Substitutions in an antibody Fv against a Laceyella protein

The starting design was an antibody Fv modelled against the strands and an adjoining loop of a carboxypeptidase regulatory-like domain-containing protein from Laceyella. Every structure here, and every gain, loss or tie, was computed rather than measured.

Target: MNLTRFSSFFLSLLSISMLVSAGCNNLSGDAPNPQPGQRITVTGTVVDTDGHPIAQVLVMPEPADDKSGPIPEIAVYTDAEGRFSWTVPPGTYDFVFRKPGYALHKERVQAIPGKQAPHLRVQLKPN

Starting design: VH: QVQLVQSGAEVKKPGASVKVSCKAFGYSFTNRYMHWVRQAPGQGLEWVGWIYPGNGETNYAQKFQGRVTMTRDTSISTAYMELSRLRSDDTAVYYCARARLTFMAMGIWGQGTMVTVSS VL: DIQMTQSPSSVSASVGDRVTIACRASESIDVILNWYQQRPGKAPQLLIYAAFMLQSGVPSRFSGSGSGTDFTLTINSLQPEDFATYYCQQGRKIPTTFGGGTKLEIK

Numbering is sequential along each chain; H: and L: mark the binder's heavy and light chains, and unprefixed residues are the target's. The light chain covered a hydrophobic strand patch of L58, M60 and V96. The heavy chain followed the loop from D66 to E73, while H:R100 formed a salt bridge with E62.

Round 1 made H:T30I/H:Y52R/L:D30E. H:Y52 had rested on P70 and L:D30 on A75, while H:T30 had no lasting contact. The variant scored below the start. In a shifted pose, arginine still reached P70 but glutamate only grazed A75; no single substitution could be blamed.

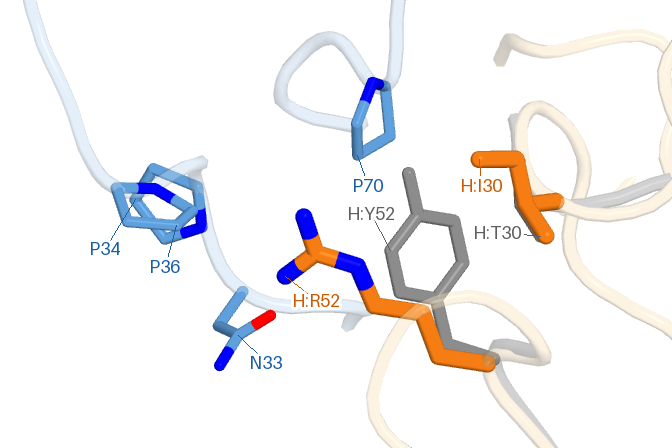
H:Y52R and H:T30I near P34 and P70, with old side chains gray (overlaid on the new pose), new ones orange and target residues blue. These views use one predicted model apiece and draw its polar contacts as dashes; only those that persist from model to model count as bonds in the text.

Round 2 tried H:R32H/H:L101F/L:Y49V. H:R32 had paired with D66, H:L101 had touched P63 and I71, and L:Y49 had hydrogen-bonded to E62. The set was expected to hurt. Phenylalanine kept leucine's partners, so the lost polar bonds to the two acids were the likelier cause.

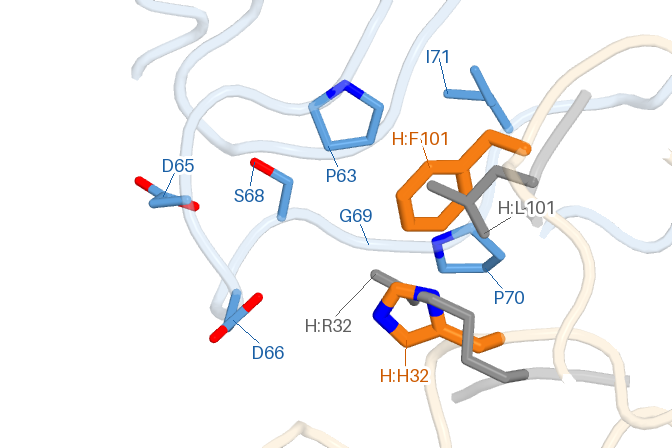
H:L101F and H:R32H beside P63, D66 and I71.

In round 3, L:F52L replaced a ring lying against L58 and R98. This was computed to be unfavorable. Leucine kept both neighbors, but the binder shifted, and H:Y33 lost P70 while L:M53 lost M60. The broader ring may have seated the Fv better.

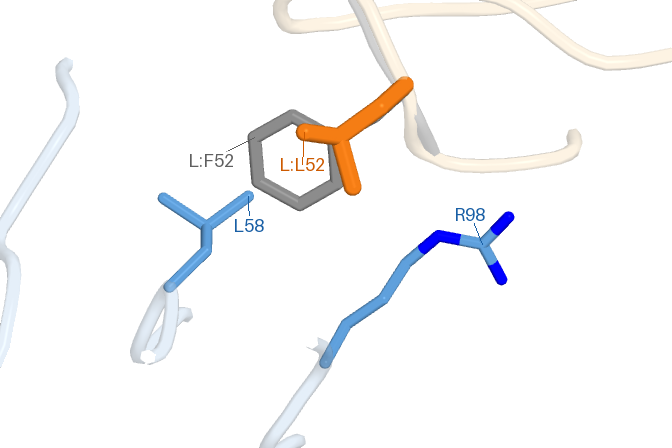
L:F52L with L58 and R98, the old binder overlaid on the new pose.

Round 4 tested H:M104N, where methionine had leaned on E73 and bonded to it through the backbone. The effect was computed to be about neutral, and the start remained the current lead. Asparagine preserved both interactions, suggesting that neither required a hydrophobic side chain.

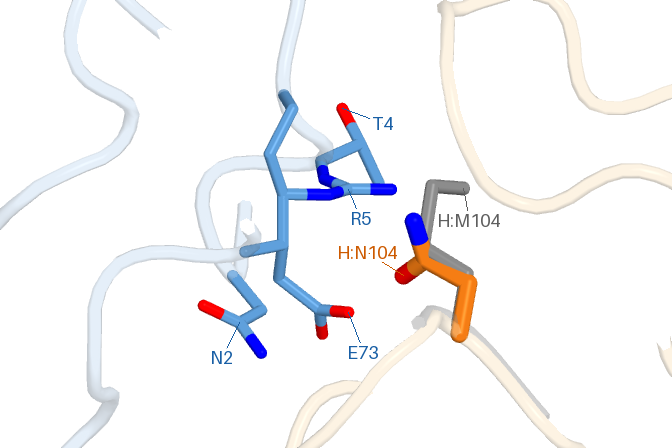
H:M104N near E73, the old binder overlaid on the new pose.

Round 5 introduced H:T102R/H:F103R. Threonine had skimmed P61, I71 and E73, and phenylalanine had lain against M60. The pair scored above the start and became the current lead. H:R102 reached N33 and P70 through P72, while H:R103 kept M60 and formed a salt bridge with E62. Positive charge plausibly suited this acidic region, though neither arginine was tested alone.

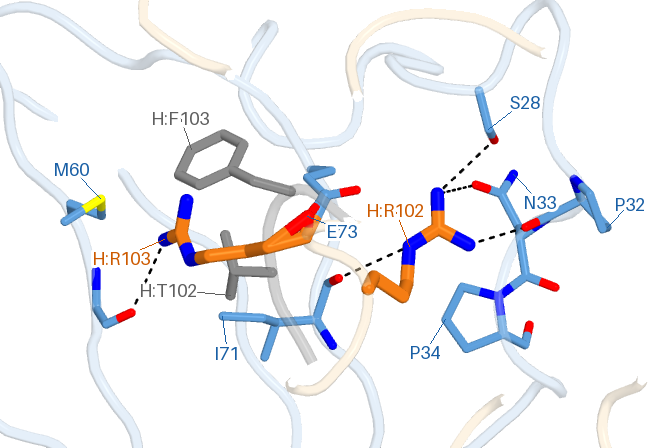
H:T102R and H:F103R among N33, M60 and I71, the old binder overlaid on the new pose.

Round 6 made H:Y52P/L:F52Y, altering the heavy-chain ring on P70 and the light-chain ring on L58 and R98. It was expected to reduce affinity sharply. Proline lost P70, and the new tyrosine kept only R98. Either loss of nonpolar packing could have contributed.

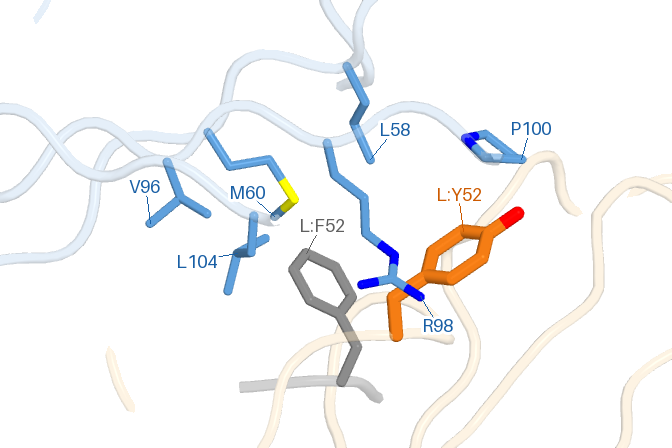
L:F52Y beside L58 and R98.

Round 7 changed the ring on L58 and R98 alone, with L:F52R. The variant scored far below the current lead and could not be placed reliably on the target. A positive charge probably fitted poorly between a leucine and another arginine.

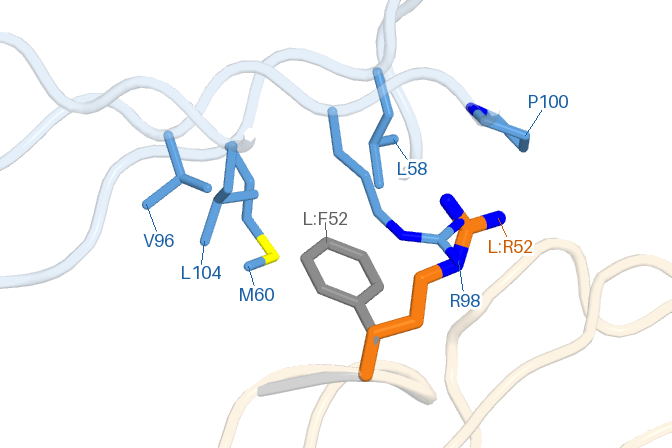
L:F52R near L58 and R98, the variant overlaid on the earlier pose.

In round 8, H:Y27K replaced a tyrosine that brushed D66. It was expected to enhance affinity and was carried forward. Lysine also only brushed D66, although H:R32, H:L101 and H:R102 gained contacts with S68, E62 and I74, respectively. Longer-range attraction to the acidic loop was a possible explanation.

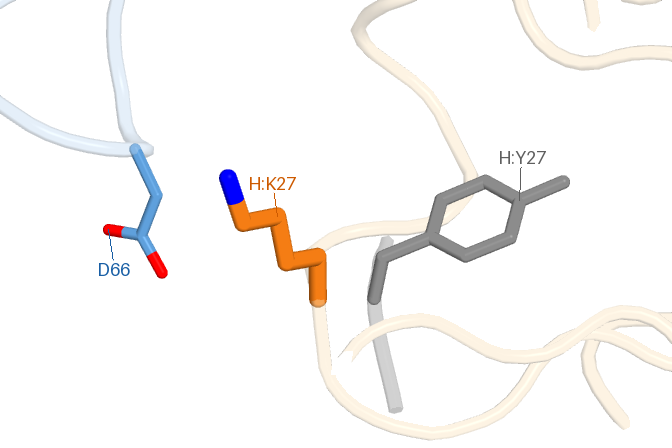
H:Y27K beside D66.

Round 9 combined H:R32Y/H:L101K/H:R102T. H:R32 had bonded to S68, H:L101 had nestled among P61, P63, I71 and Y93, and H:R102 had touched I71, E73 and I74. The variant scored about level with the current lead and was not kept. New hydrogen bonds to D66, S68 and E73 may have offset reduced packing and the bonds lost by H:N31.

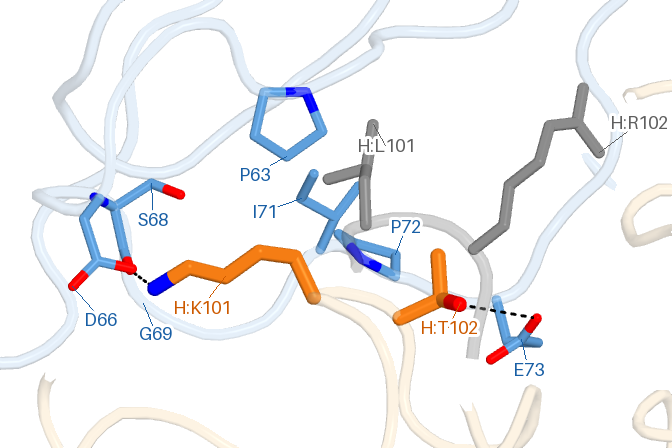
H:L101K and H:R102T near S68, I71 and E73.

Round 10 tried H:R32Y/H:Y52H/L:M53F, at residues that had contacted S68, P70 and M60, respectively. The combination was computed to be strongly unfavorable. No dependable pose emerged to explain it, though a rigid ring replacing flexible methionine might have crowded the strands.

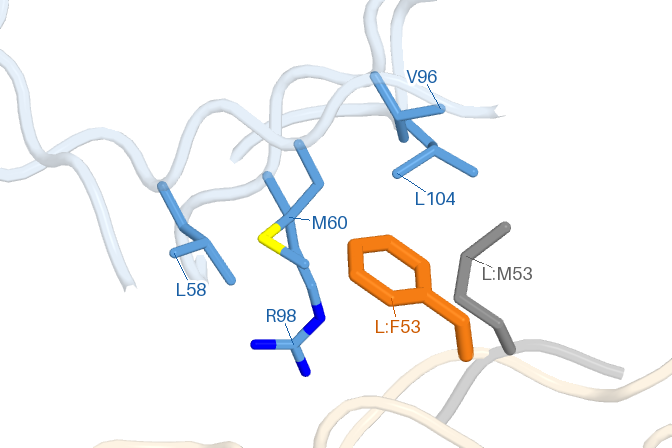
L:M53F near M60 and V96.

Round 11 made H:R32T/L:R92L/L:K93H. H:R32 had bonded to S68, L:R92 had touched L27, and L:K93 had grazed S28. The result scored below the current lead. Both new light-chain residues bonded to the target's D30, but H:R100 lost E62, H:Y52 lost P70 and threonine missed S68. Peripheral gains apparently did not repay central losses.

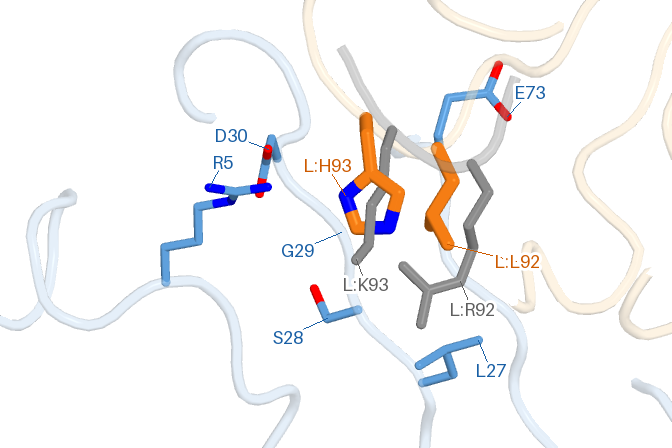
L:R92L and L:K93H beside the target's L27 through D30.

Round 12 tested H:L101K/H:R102N, replacing the leucine amid P61, P63 and Y93 and the arginine on I71 and E73. It was expected to reduce affinity. Lysine gained a salt bridge with D65 and asparagine bonded to E73, but P61 and Y93 were left behind, and H:N31 and H:R32 each lost a bond to S68. The new polar contacts seemingly fell short of compensating.

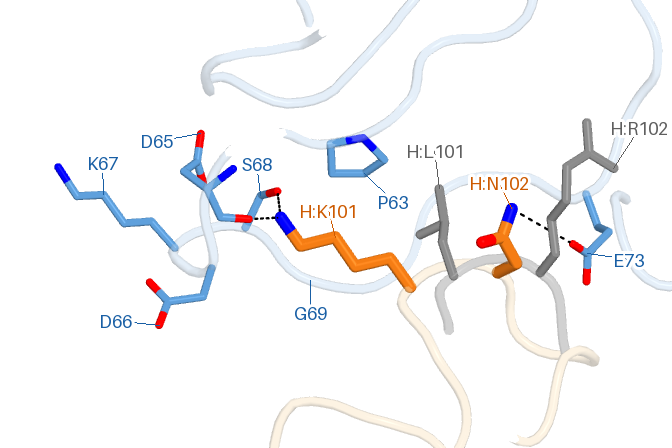
H:L101K and H:R102N near D65 and E73.

In round 13, H:H35Q changed a residue with no persistent target contact. This was expected to hurt. Glutamine made no contact either, but H:L101 lost E62 and Y93, hinting at an indirect effect on loop position.

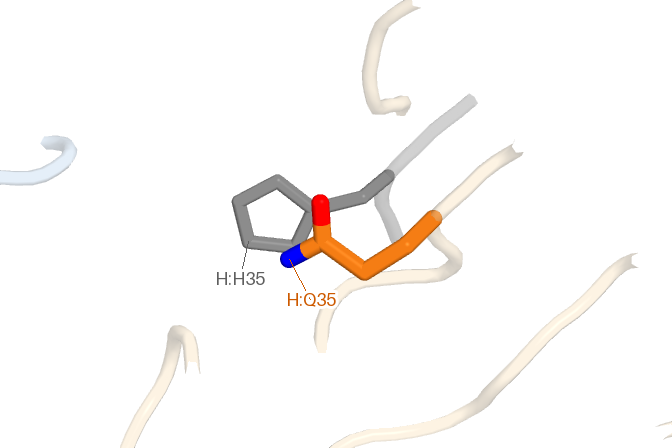
H:H35Q, with no target residue close enough to draw.

Round 14 combined H:N31D/H:N55R/L:F52V. H:N31 had bonded to the backbone of D66 and S68, H:N55 had skimmed P34, and L:F52 had covered L58, M60 and R98. The variant scored far below the current lead. Arginine reached Q35, but aspartate lost the backbone bonds and valine retained only R98. Repulsion from D66 and thinner hydrophobic cover were both plausible causes.

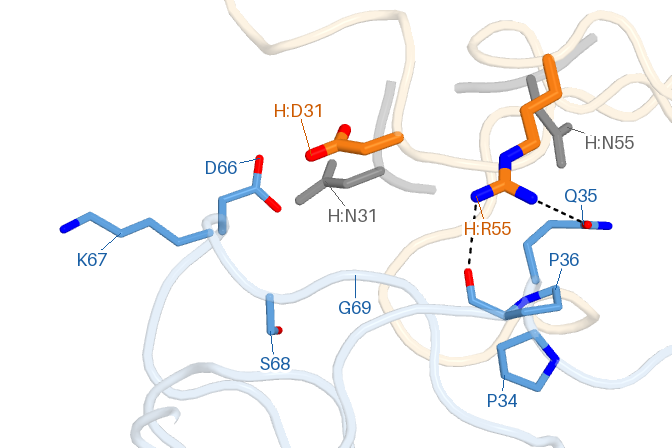
H:N31D and H:N55R near the target's Q35, D66 and S68.

Round 15 tried H:Y52I/L:I94H, where tyrosine had rested on P70 and isoleucine had brushed P32. The pair was computed to be unfavorable. The binder shifted, histidine only grazed the target's D30, and neither H:I52 nor H:Y33 held P70. Losing aromatic packing against proline probably mattered.

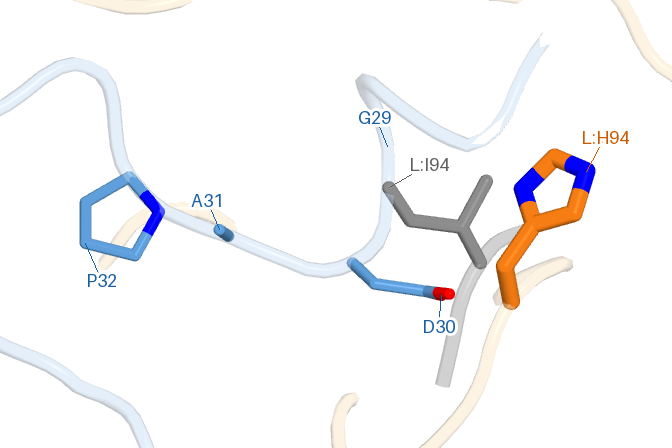
L:I94H beside the target's G29 through P32.

Round 16 made H:H35Q/H:R102T/H:M104S. H:H35 had stood clear of the target, H:R102 had touched I71, E73 and I74, and H:M104 had leaned on E73. The set was expected to help and became the current lead. Threonine and serine both hydrogen-bonded to E73, suggesting that small hydroxyl side chains suited this acid. No substitution could take sole credit, and H:H35Q alone had scored below the same parent.

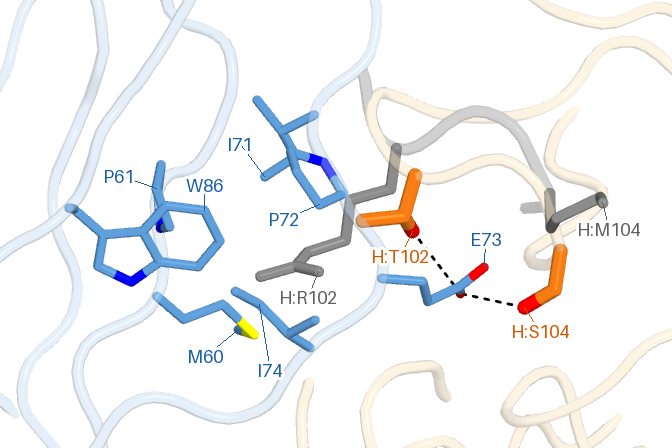
H:R102T and H:M104S around I71 and E73.

The best design overall came from round 16 and scored far above the start. It carried H:Y27K/H:H35Q/H:F103R/H:M104S, with H:T102 restored.

Final design: VH: QVQLVQSGAEVKKPGASVKVSCKAFGKSFTNRYMQWVRQAPGQGLEWVGWIYPGNGETNYAQKFQGRVTMTRDTSISTAYMELSRLRSDDTAVYYCARARLTRSAMGIWGQGTMVTVSS VL: DIQMTQSPSSVSASVGDRVTIACRASESIDVILNWYQQRPGKAPQLLIYAAFMLQSGVPSRFSGSGSGTDFTLTINSLQPEDFATYYCQQGRKIPTTFGGGTKLEIK

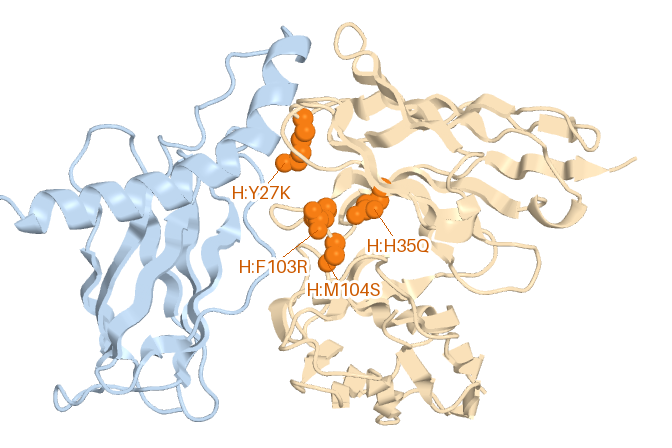
The final complex, with the target pale blue, the binder pale orange and side chains that differ from the start as orange spheres.

Against this target, the predictions favored hydrophobic cover on the strands: L:V31 and L:F52 on L58, and L:A50 and L:M53 on M60. The evidence was clearest for L:F52, where leucine and arginine each scored lower alone. Along the loop, the best models kept the aromatic H:Y33 and H:Y52 on P70, the nonpolar H:L101 against P63 and I71, and hydrogen bonds from H:N31 and H:R32.

Around the acids, the predictions favored basic or hydrogen-bonding partners: H:K27 near D66, H:R100 and L:Y49 at E62, and H:T102 with H:S104 at E73. H:R103 arrived in a favorable pair but showed no steady contact in the final model. The predictions argued against shrinking or charging L:F52 and, less directly, against uncovering P70, placing an acid beside D66 or trading central contacts for peripheral ones.